Substitutions in an antibody Fv against a Comamonas polymer-forming cytoskeletal protein

Target: MSTFEIDFQEQNIRARVPAGSELTGSIAYSTGLLLEGKVSGNLQLNGSLVLLQSGHLDGMVEIHGDAYVLGQMSVEKALIHGVLHIGTGAAVSGFVQARDFQLHAGADVSASLNRLT

Starting Fv: VH: QVQLQQSGSELVRPGASVKLSCKASGYDFEDYNIHWVKQRPGQGLEWIGTIYPWPDIAYYDEKFKNKATLTVDTSSSTAFMQLSSLTSEDSAVYFCTRRYRGGRVRIDFAYWGQGTLVTVSA VL: QAVVTQESALTTSPGETVTLTCRSSTGAVTDGNGANWVQEKPDHFFTGLIGDTSNRAPGVPARFSGSLIGHKAALTITGAQTEDESVYFCALRYNGVWVFGGGTKLTVL

Predicted starting complex, target first:
Amino acid sequence: MSTFEIDFQEQNIRARVPAGSELTGSIAYSTGLLLEGKVSGNLQLNGSLVLLQSGHLDGMVEIHGDAYVLGQMSVEKALIHGVLHIGTGAAVSGFVQARDFQLHAGADVSASLNRLT
Amino acid sequence: QVQLQQSGSELVRPGASVKLSCKASGYDFEDYNIHWVKQRPGQGLEWIGTIYPWPDIAYYDEKFKNKATLTVDTSSSTAFMQLSSLTSEDSAVYFCTRRYRGGRVRIDFAYWGQGTLVTVSA
Amino acid sequence: QAVVTQESALTTSPGETVTLTCRSSTGAVTDGNGANWVQEKPDHFFTGLIGDTSNRAPGVPARFSGSLIGHKAALTITGAQTEDESVYFCALRYNGVWVFGGGTKLTVL
């Protein structure tokens, strides 16, 4: 499936970086994040990530939840305590650890994907 | 007390559009999505789609993607569904419905509006 | 597109146990389908009874229970009452899309 229905309530997503915004540095949210713009640096979420098609995420990432990637994720390292979903048209690169992975046809994955034990 | 008050019945011509409303009260409107459901006699219930008032994103059954448009007005705590290019197959009662969530208990179709009858008359 | 199938009609008597079923055309129903059960009374008075297979809504009588039986979702009414005469719909979720069954008319005689 190339798109996801996102249950924003069950994914505890209460923060938004809108398209056109760019955040750089060490960024932490006590909830999940809807990312439509760009984040670079260190990102820590106490909730799930939804990275939409317009979104860009670079750097070091730790997600205490699931991740739904439809945009571009270019990490040195990502630690996802839940499931990483990679949609059609998404680009994922770098070193990624997750509990499990769900890759859709047409995803551009050049990342090292490593299941957590 | 959660309440969903729907707009009154509609009598419309083929090819026209109609916009149905669902006014919510008794809760924080942005905290819950609203589902829309179609009921025709002998056809049972059909899920049309759902809208999350925040972040204002809707999802649809593929069957309704080019028929229904879901929107919200957060300032009035109201969800809307527009039905376009109406045909006799669109004649039905349309419901809005909201989830119950309490601790680990989740019921997606817990609270229902009273329904809006749409009649498409040639 | 998935098709969700229910018995069209069932008849029971007060005090009896009756089970309504909800079958998926795609295979076995699992907890991932999040089965919901909804009661319709005249005129278009809908009430959610069960969600996530077995979670009962507040205020719903304990005689209503939800489960998975034989690859189907099931609604069991233990000790049916005359006011339970209604139409019951199930709904199953498939990757964020919901599909309702055709409904079961339950008659209590």

The site is the target's N-terminal stretch, with acidic Glu5, Asp7 and Glu10 around helical Phe8 and Gln9, plus Ile13 to Arg16 and Leu34. Initially, the second heavy-chain CDR packs around Phe8, while arginines in the third pair with Asp7 and Glu10.

HC and LC mark the antibody's heavy and light chains, each numbered sequentially; residues with neither label are the target's. The parent is the best design so far. All structures and substitution effects come from computer prediction, not measurement.

1. HC Ile57→Ala + HC Arg106→Tyr. HC Ile57 rests on Phe8, and HC Arg106 forms salt bridges with Asp7 and Glu10. Predicted binding is improved, and both substitutions carry forward. The alanine still reaches Phe8, the tyrosine lies against Gln9 and Glu10, and LC Arg93 replaces HC Arg101 as Glu10's partner. That mix of new packing and retained charge pairing may explain the gain.

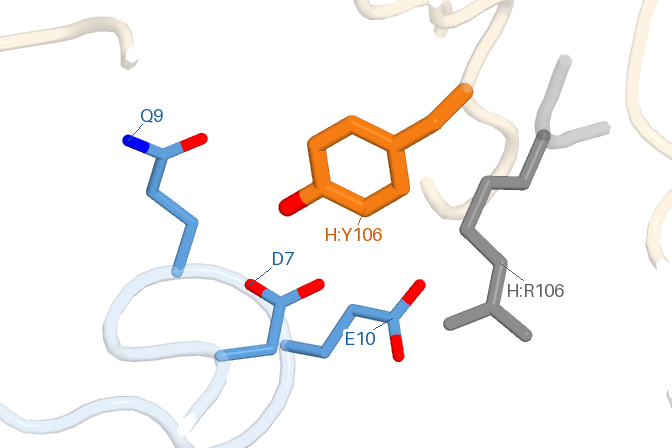
HC Arg106→Tyr near Asp7, Gln9 and Glu10, with the old side chain gray, the new one orange and target residues blue. Here and below, any dashes link polar atoms that lie close in one sampled model; the text counts only contacts that most of the models share.

2. HC Ala57→Ile + HC Arg101→Tyr + LC Asn95→Asp. These positions respectively touch Phe8, sit near like-charged Arg14, and graze Glu5. The variant is predicted to bind worse. The isoleucine keeps Phe8, HC Tyr101 finds no steady partner, and neighboring residues lose packing on Asp7 and Gln9. The new aspartate may also be repelled by Glu5.

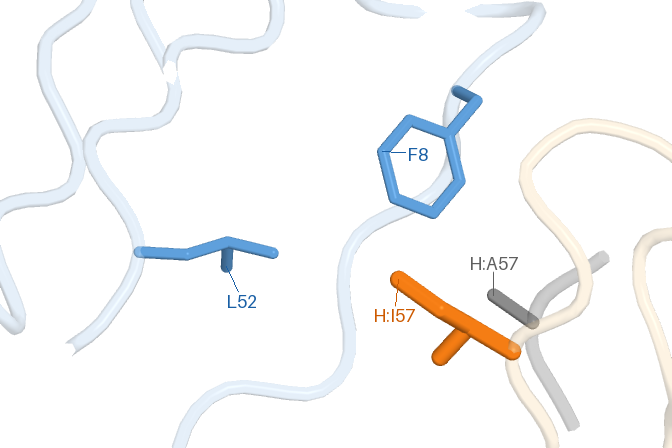
HC Ala57→Ile with Phe8 and Leu52.

3. HC Tyr52→Trp + HC Tyr106→Glu. The first tyrosine covers Asp7, Phe8 and Gln9, the second Gln9 and Glu10. Predicted binding is sharply reduced, with no reliable docking. The glutamate is the likelier cause, since it would face two target carboxylates.

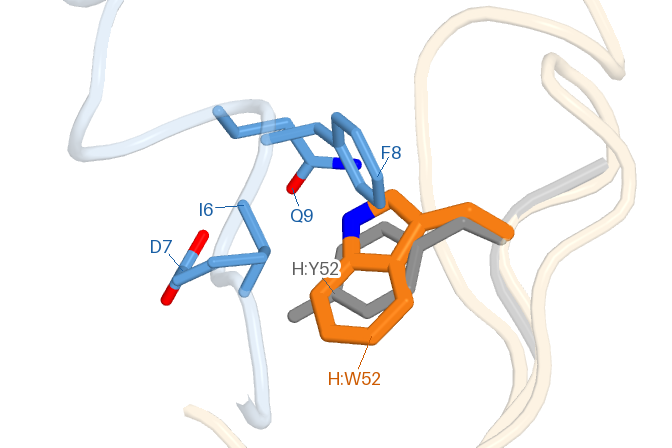
HC Tyr52→Trp overlaid on the parent's pose, with Ile6 to Gln9.

4. HC Pro55→Leu + HC Tyr59→Lys. The proline sits against Phe8 and Leu34; the tyrosine contacts Glu5, Ile6 and Phe8 and hydrogen-bonds to the Ile6 backbone. The pair is predicted to be very harmful, and the complex becomes uncertain. Losing the proline's rigidity or the tyrosine's ring and hydroxyl could be responsible.

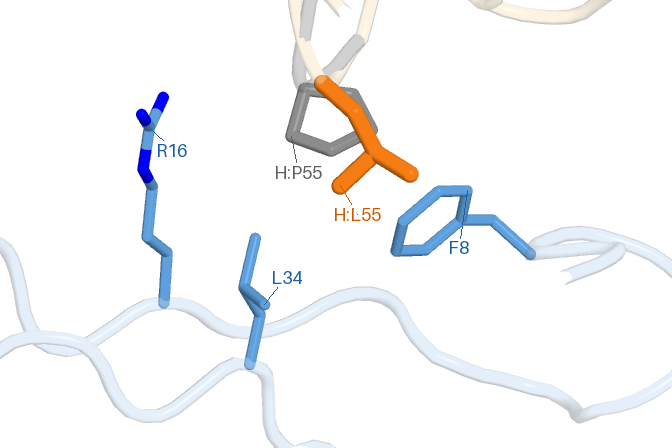
HC Pro55→Leu overlaid on the parent's pose, with Phe8, Arg16 and Leu34.

5. HC Tyr59→Phe + HC Arg99→Ile + LC Asn95→Asp. The tyrosine bonds to the Ile6 backbone, the arginine to Asp7 and Gln9, and the asparagine brushes Glu5. This variant is predicted to bind much worse and has no dependable placement. Phenylalanine and isoleucine cannot make those polar bonds, which probably matters.

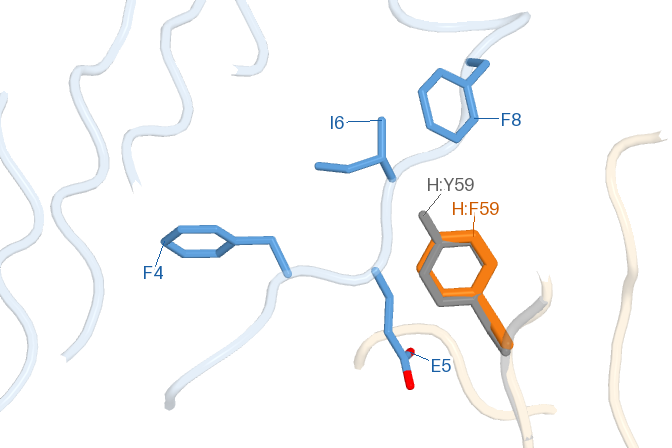
HC Tyr59→Phe overlaid on the parent's pose, with Phe4, Glu5, Ile6 and Phe8.

6. HC Tyr52→Phe + HC Trp54→Met + LC Arg93→Gly. The aromatics cover Asp7 to Gln9 and Ile13 to Arg16, respectively, and the arginine pairs with Glu10. Predicted binding falls steeply, leaving the orientation unresolved. Giving up a broad indole and a salt bridge together is a plausible cause.

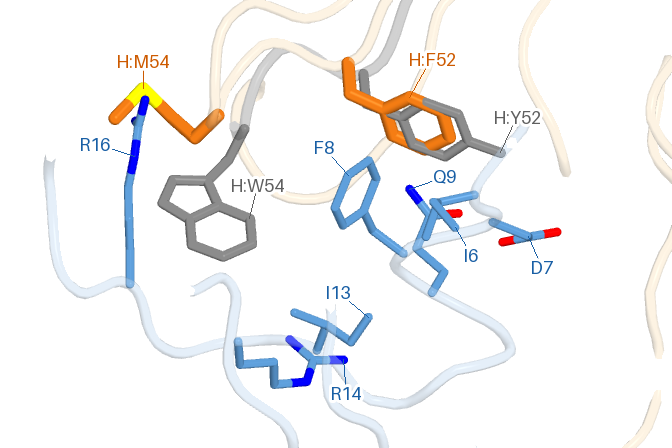
HC Tyr52→Phe + HC Trp54→Met overlaid on the parent's pose, with Ile6 to Gln9, Ile13, Arg14 and Arg16.

7. HC Tyr32→Phe + HC Tyr52→Arg + HC Tyr59→Trp. The first tyrosine only skims Gln9, while the other two flank Phe8. The combination is predicted to be strongly harmful, and no trustworthy complex emerges. Arginine might complement Asp7, but it probably replaces the ring's packing poorly, and tryptophan lacks HC Tyr59's hydroxyl.

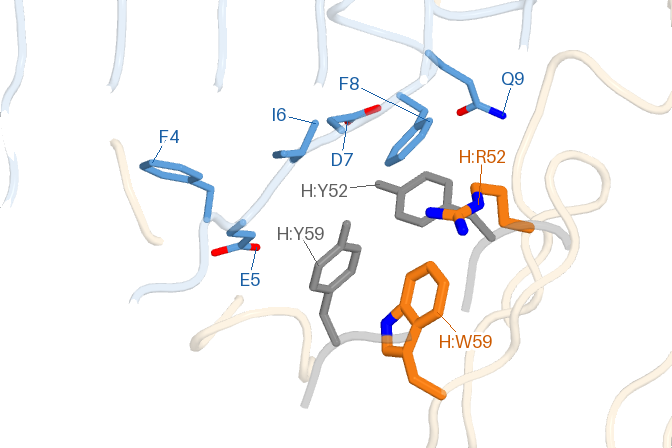
HC Tyr52→Arg + HC Tyr59→Trp with Phe4 to Gln9.

8. HC Ala57→Glu + HC Arg99→Phe + HC Tyr106→Arg. The alanine touches Phe8, the arginine holds Asp7 and Gln9, and the tyrosine meets Gln9 and Glu10. Predicted binding is greatly reduced, without a convincing pose. The starting design accommodates HC Arg106, so suspicion falls on losing HC Arg99 or putting a charge against Phe8.

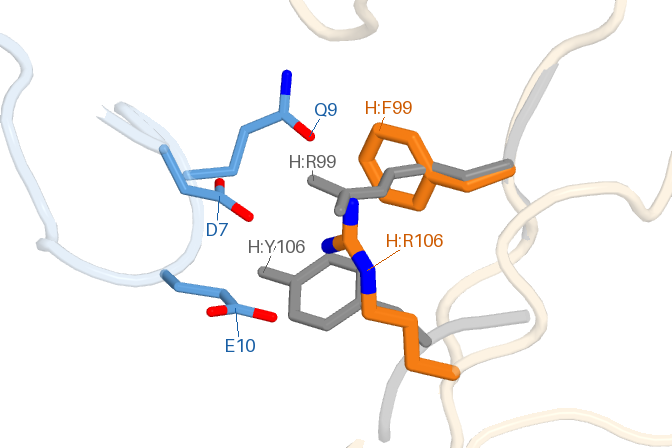
HC Tyr106→Arg + HC Arg99→Phe overlaid on the parent's pose, with Asp7, Gln9 and Glu10.

9. HC Asp31→Thr + HC Asn33→His + HC Tyr59→Val. The aspartate makes a backbone hydrogen bond with Gln9, the asparagine lightly contacts it, and the tyrosine lies along Glu5, Ile6 and Phe8. The variant is predicted to bind far worse, and its position is uncertain. Valine is probably too short to stand in for the tyrosine.

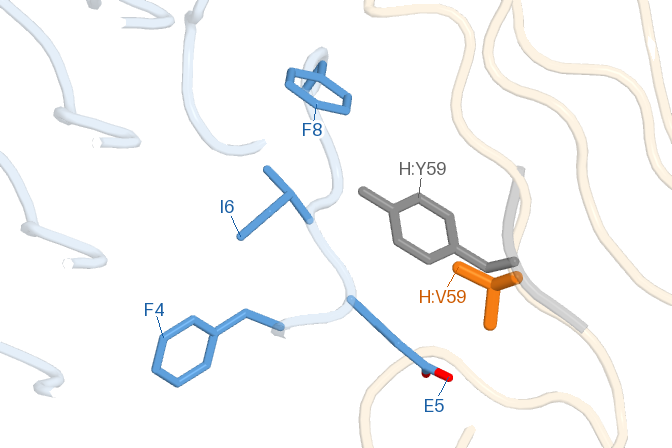
HC Tyr59→Val overlaid on the parent's pose, with Phe4, Glu5, Ile6 and Phe8.

10. HC Tyr52→His + HC Pro55→Leu. Both originals touch Phe8, with the tyrosine also reaching Asp7 and Gln9 and the proline Leu34. Predicted binding drops heavily, and the Fv cannot be placed reliably. A smaller ring and a looser loop could both disrupt the fit around Phe8.

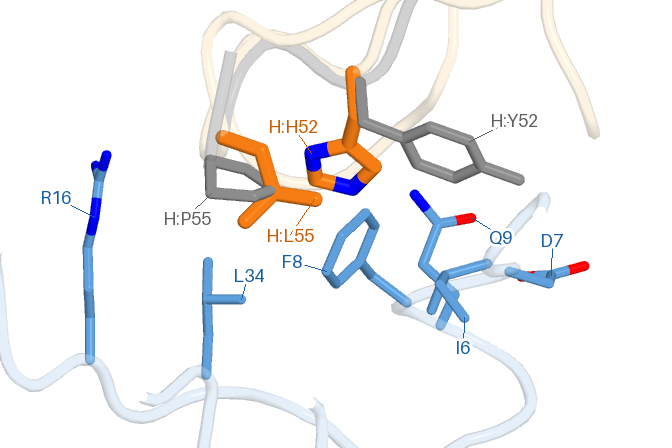
HC Pro55→Leu + HC Tyr52→His overlaid on the parent's pose, with Ile6 to Gln9, Arg16 and Leu34.

11. HC Pro55→Tyr + HC Tyr59→Asp + HC Tyr106→Gly. These positions contact Phe8 and Leu34; Glu5, Ile6 and Phe8; and Gln9 and Glu10. Predicted binding is essentially unchanged, so the parent stays. However, the Fv docks differently. HC Tyr55 meets Asn42, Met60 and Glu62 and bonds to the Leu43 backbone, HC Asp59 pairs with Lys77, and the glycine has no lasting contact. This therefore says little about tolerance at the original site.

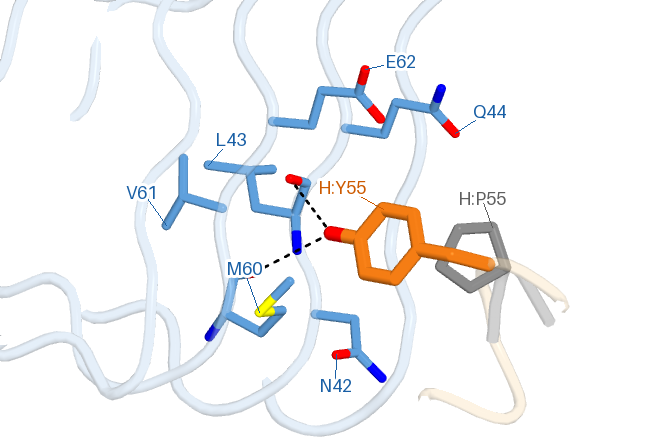
HC Pro55→Tyr, with the parent overlaid on the variant's pose, beside Asn42 to Gln44 and Met60 to Glu62.

12. HC Asp31→Glu + HC Tyr52→Trp + HC Arg101→Tyr. The aspartate has its backbone bond with Gln9, the tyrosine spans Asp7 to Gln9, and the arginine sits near Arg14. The variant is predicted to bind better and becomes the parent. HC Glu31 keeps the bond, HC Trp52 retains the packing and adds a hydrogen bond to the Ile6 backbone, and HC Tyr101 settles on Gln9. The extra bond and relief of charge repulsion may both contribute. Tryptophan and tyrosine evidently can fit here, so variants 2 and 3 may have suffered from their other substitutions.

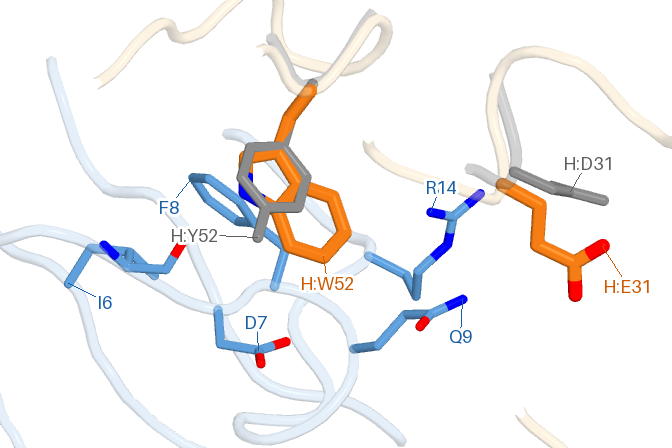
HC Tyr52→Trp + HC Asp31→Glu with Ile6 to Gln9 and Arg14.

13. HC Tyr32→Gly + HC Ala57→Ile + HC Tyr106→Lys. In this parent they touch Gln9, Phe8 and Glu10, respectively. The set is predicted to be helpful, and all three carry forward. The lysine bridges Asp7 and Glu10, the isoleucine packs against Phe8, and the glycine scarcely reaches Gln9. HC Pro55 gains a backbone hydrogen bond with Arg16. The double salt bridge may help outweigh the costs: HC Glu31 loses its Gln9 bond, LC Arg93 releases Glu10, and LC Asp52 now sits near that acid.

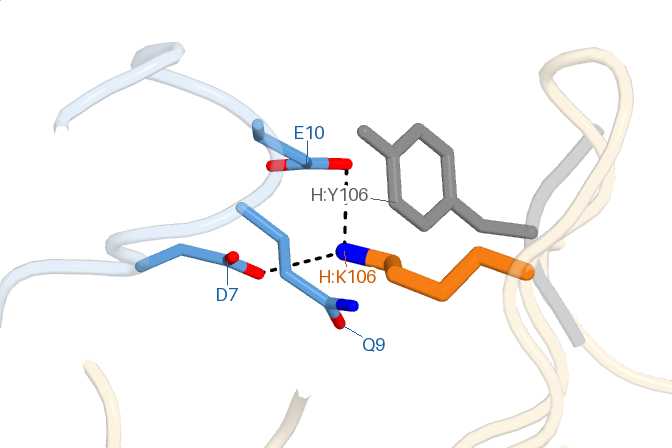
HC Tyr106→Lys with Asp7, Gln9 and Glu10.

14. HC Pro55→Ala + HC Tyr101→Trp. The proline contacts Phe8, Leu34 and Arg16, and the tyrosine lies on Gln9 and Glu10. Predicted binding is much reduced. The tryptophan keeps both contacts, but the alanine retains only Phe8, and HC Lys106 loses Asp7. HC Trp54 picks up Leu34 and LC Arg93 regains Glu10, apparently without making up for those losses.

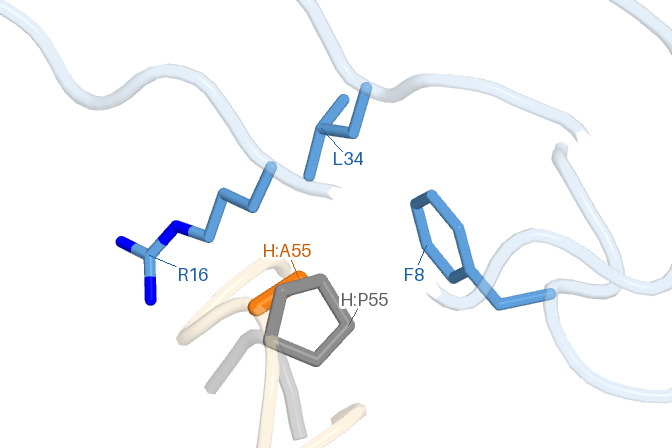
HC Pro55→Ala with Phe8, Arg16 and Leu34.

15. HC Gly32→Val + HC Trp54→Phe + LC Asn95→Asp. The glycine and asparagine make marginal contact with Gln9 and Glu5, while the tryptophan covers Ile13 to Arg16. Together these are predicted to be very harmful. The valine remains marginal, the aspartate has no steady contact, and the phenylalanine misses Arg14 and Ala15. That smaller footprint is a likely contributor.

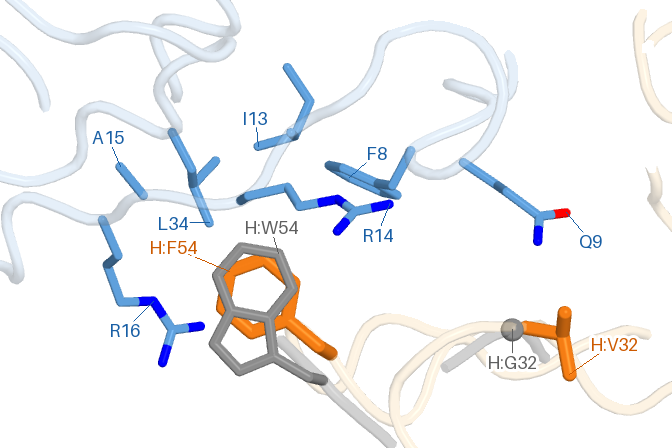
HC Trp54→Phe + HC Gly32→Val with Phe8, Gln9, Ile13 to Arg16 and Leu34.

16. HC Trp52→Gln + HC Lys106→Arg + LC Asn95→His. The tryptophan spans Asp7 to Gln9, the lysine pairs with Asp7 and Glu10, and the asparagine grazes Glu5. This variant is predicted to bind considerably worse. The glutamine bonds to the Ile6 and Phe8 backbones but loses the packing, the arginine bridges only Glu10, and the histidine stays peripheral. New hydrogen bonds seem insufficient to replace the aromatic surface and the Asp7 pairing.

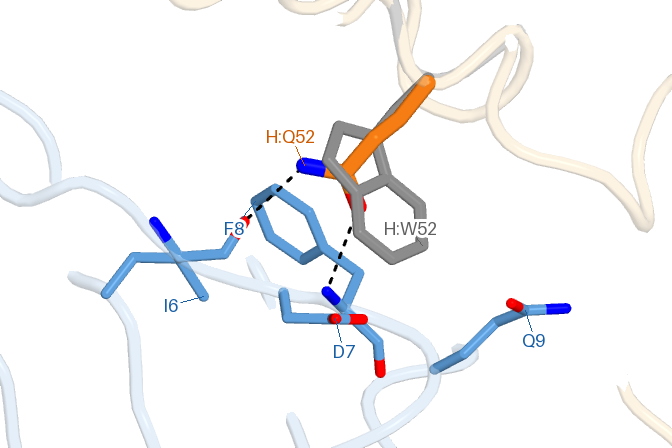
HC Trp52→Gln with Ile6 to Gln9.

17. HC Glu31→Asn + HC Trp52→His. The glutamate just reaches Gln9 and Arg14, and the tryptophan lies across Asp7, Phe8 and Gln9. Predicted binding is strongly reduced. The asparagine hydrogen-bonds to Gln9 and the histidine to Glu5, but the smaller ring packs only against Phe8, again suggesting that coverage matters here.

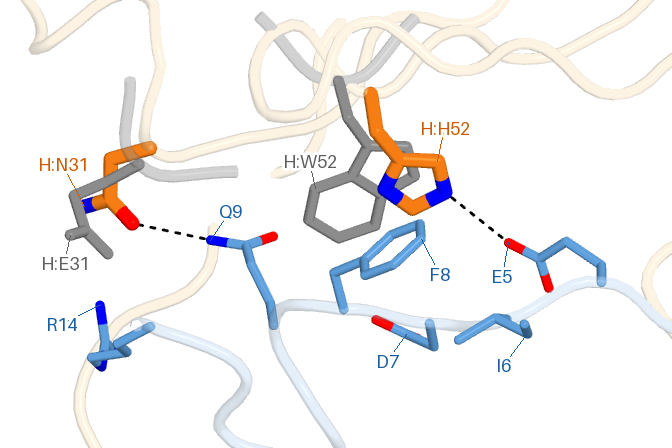
HC Trp52→His + HC Glu31→Asn with Glu5 to Gln9 and Arg14.

The best design is variant 13, which has a confidently modelled interface and is predicted to bind far better than the start. Its net changes are HC Asp31→Glu + HC Tyr32→Gly + HC Tyr52→Trp + HC Arg101→Tyr + HC Arg106→Lys.

Final Fv: VH: QVQLQQSGSELVRPGASVKLSCKASGYDFEEGNIHWVKQRPGQGLEWIGTIWPWPDIAYYDEKFKNKATLTVDTSSSTAFMQLSSLTSEDSAVYFCTRRYYGGRVKIDFAYWGQGTLVTVSA VL: QAVVTQESALTTSPGETVTLTCRSSTGAVTDGNGANWVQEKPDHFFTGLIGDTSNRAPGVPARFSGSLIGHKAALTITGAQTEDESVYFCALRYNGVWVFGGGTKLTVL

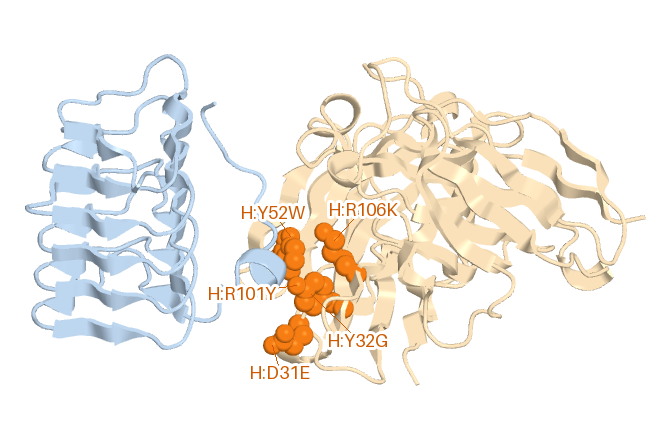
The final complex, with the target pale blue, the Fv pale orange and side chains that differ from the start as orange spheres.

Every variant combines substitutions, so preferences at single positions are inferences. Around Phe8, the predictions favor broad, largely nonpolar packing: tryptophan at HC 52, proline at HC 55, isoleucine or alanine at HC 57, and tyrosine at HC 59, which also bonds to the Ile6 backbone. Ile13 to Arg16 suits the large indole of HC Trp54. The acidic Asp7 and Glu10 patch favors positive charge from HC Arg99 and HC Lys106, with neutral HC Tyr101 lying over Gln9 and Glu10.

The predictions argue against shrinking the aromatics at HC 52 and HC 54, replacing HC Pro55, HC Tyr59 or HC Arg99 in this pose, and adding acids at HC 106 or LC 95, next to the target's own carboxylates.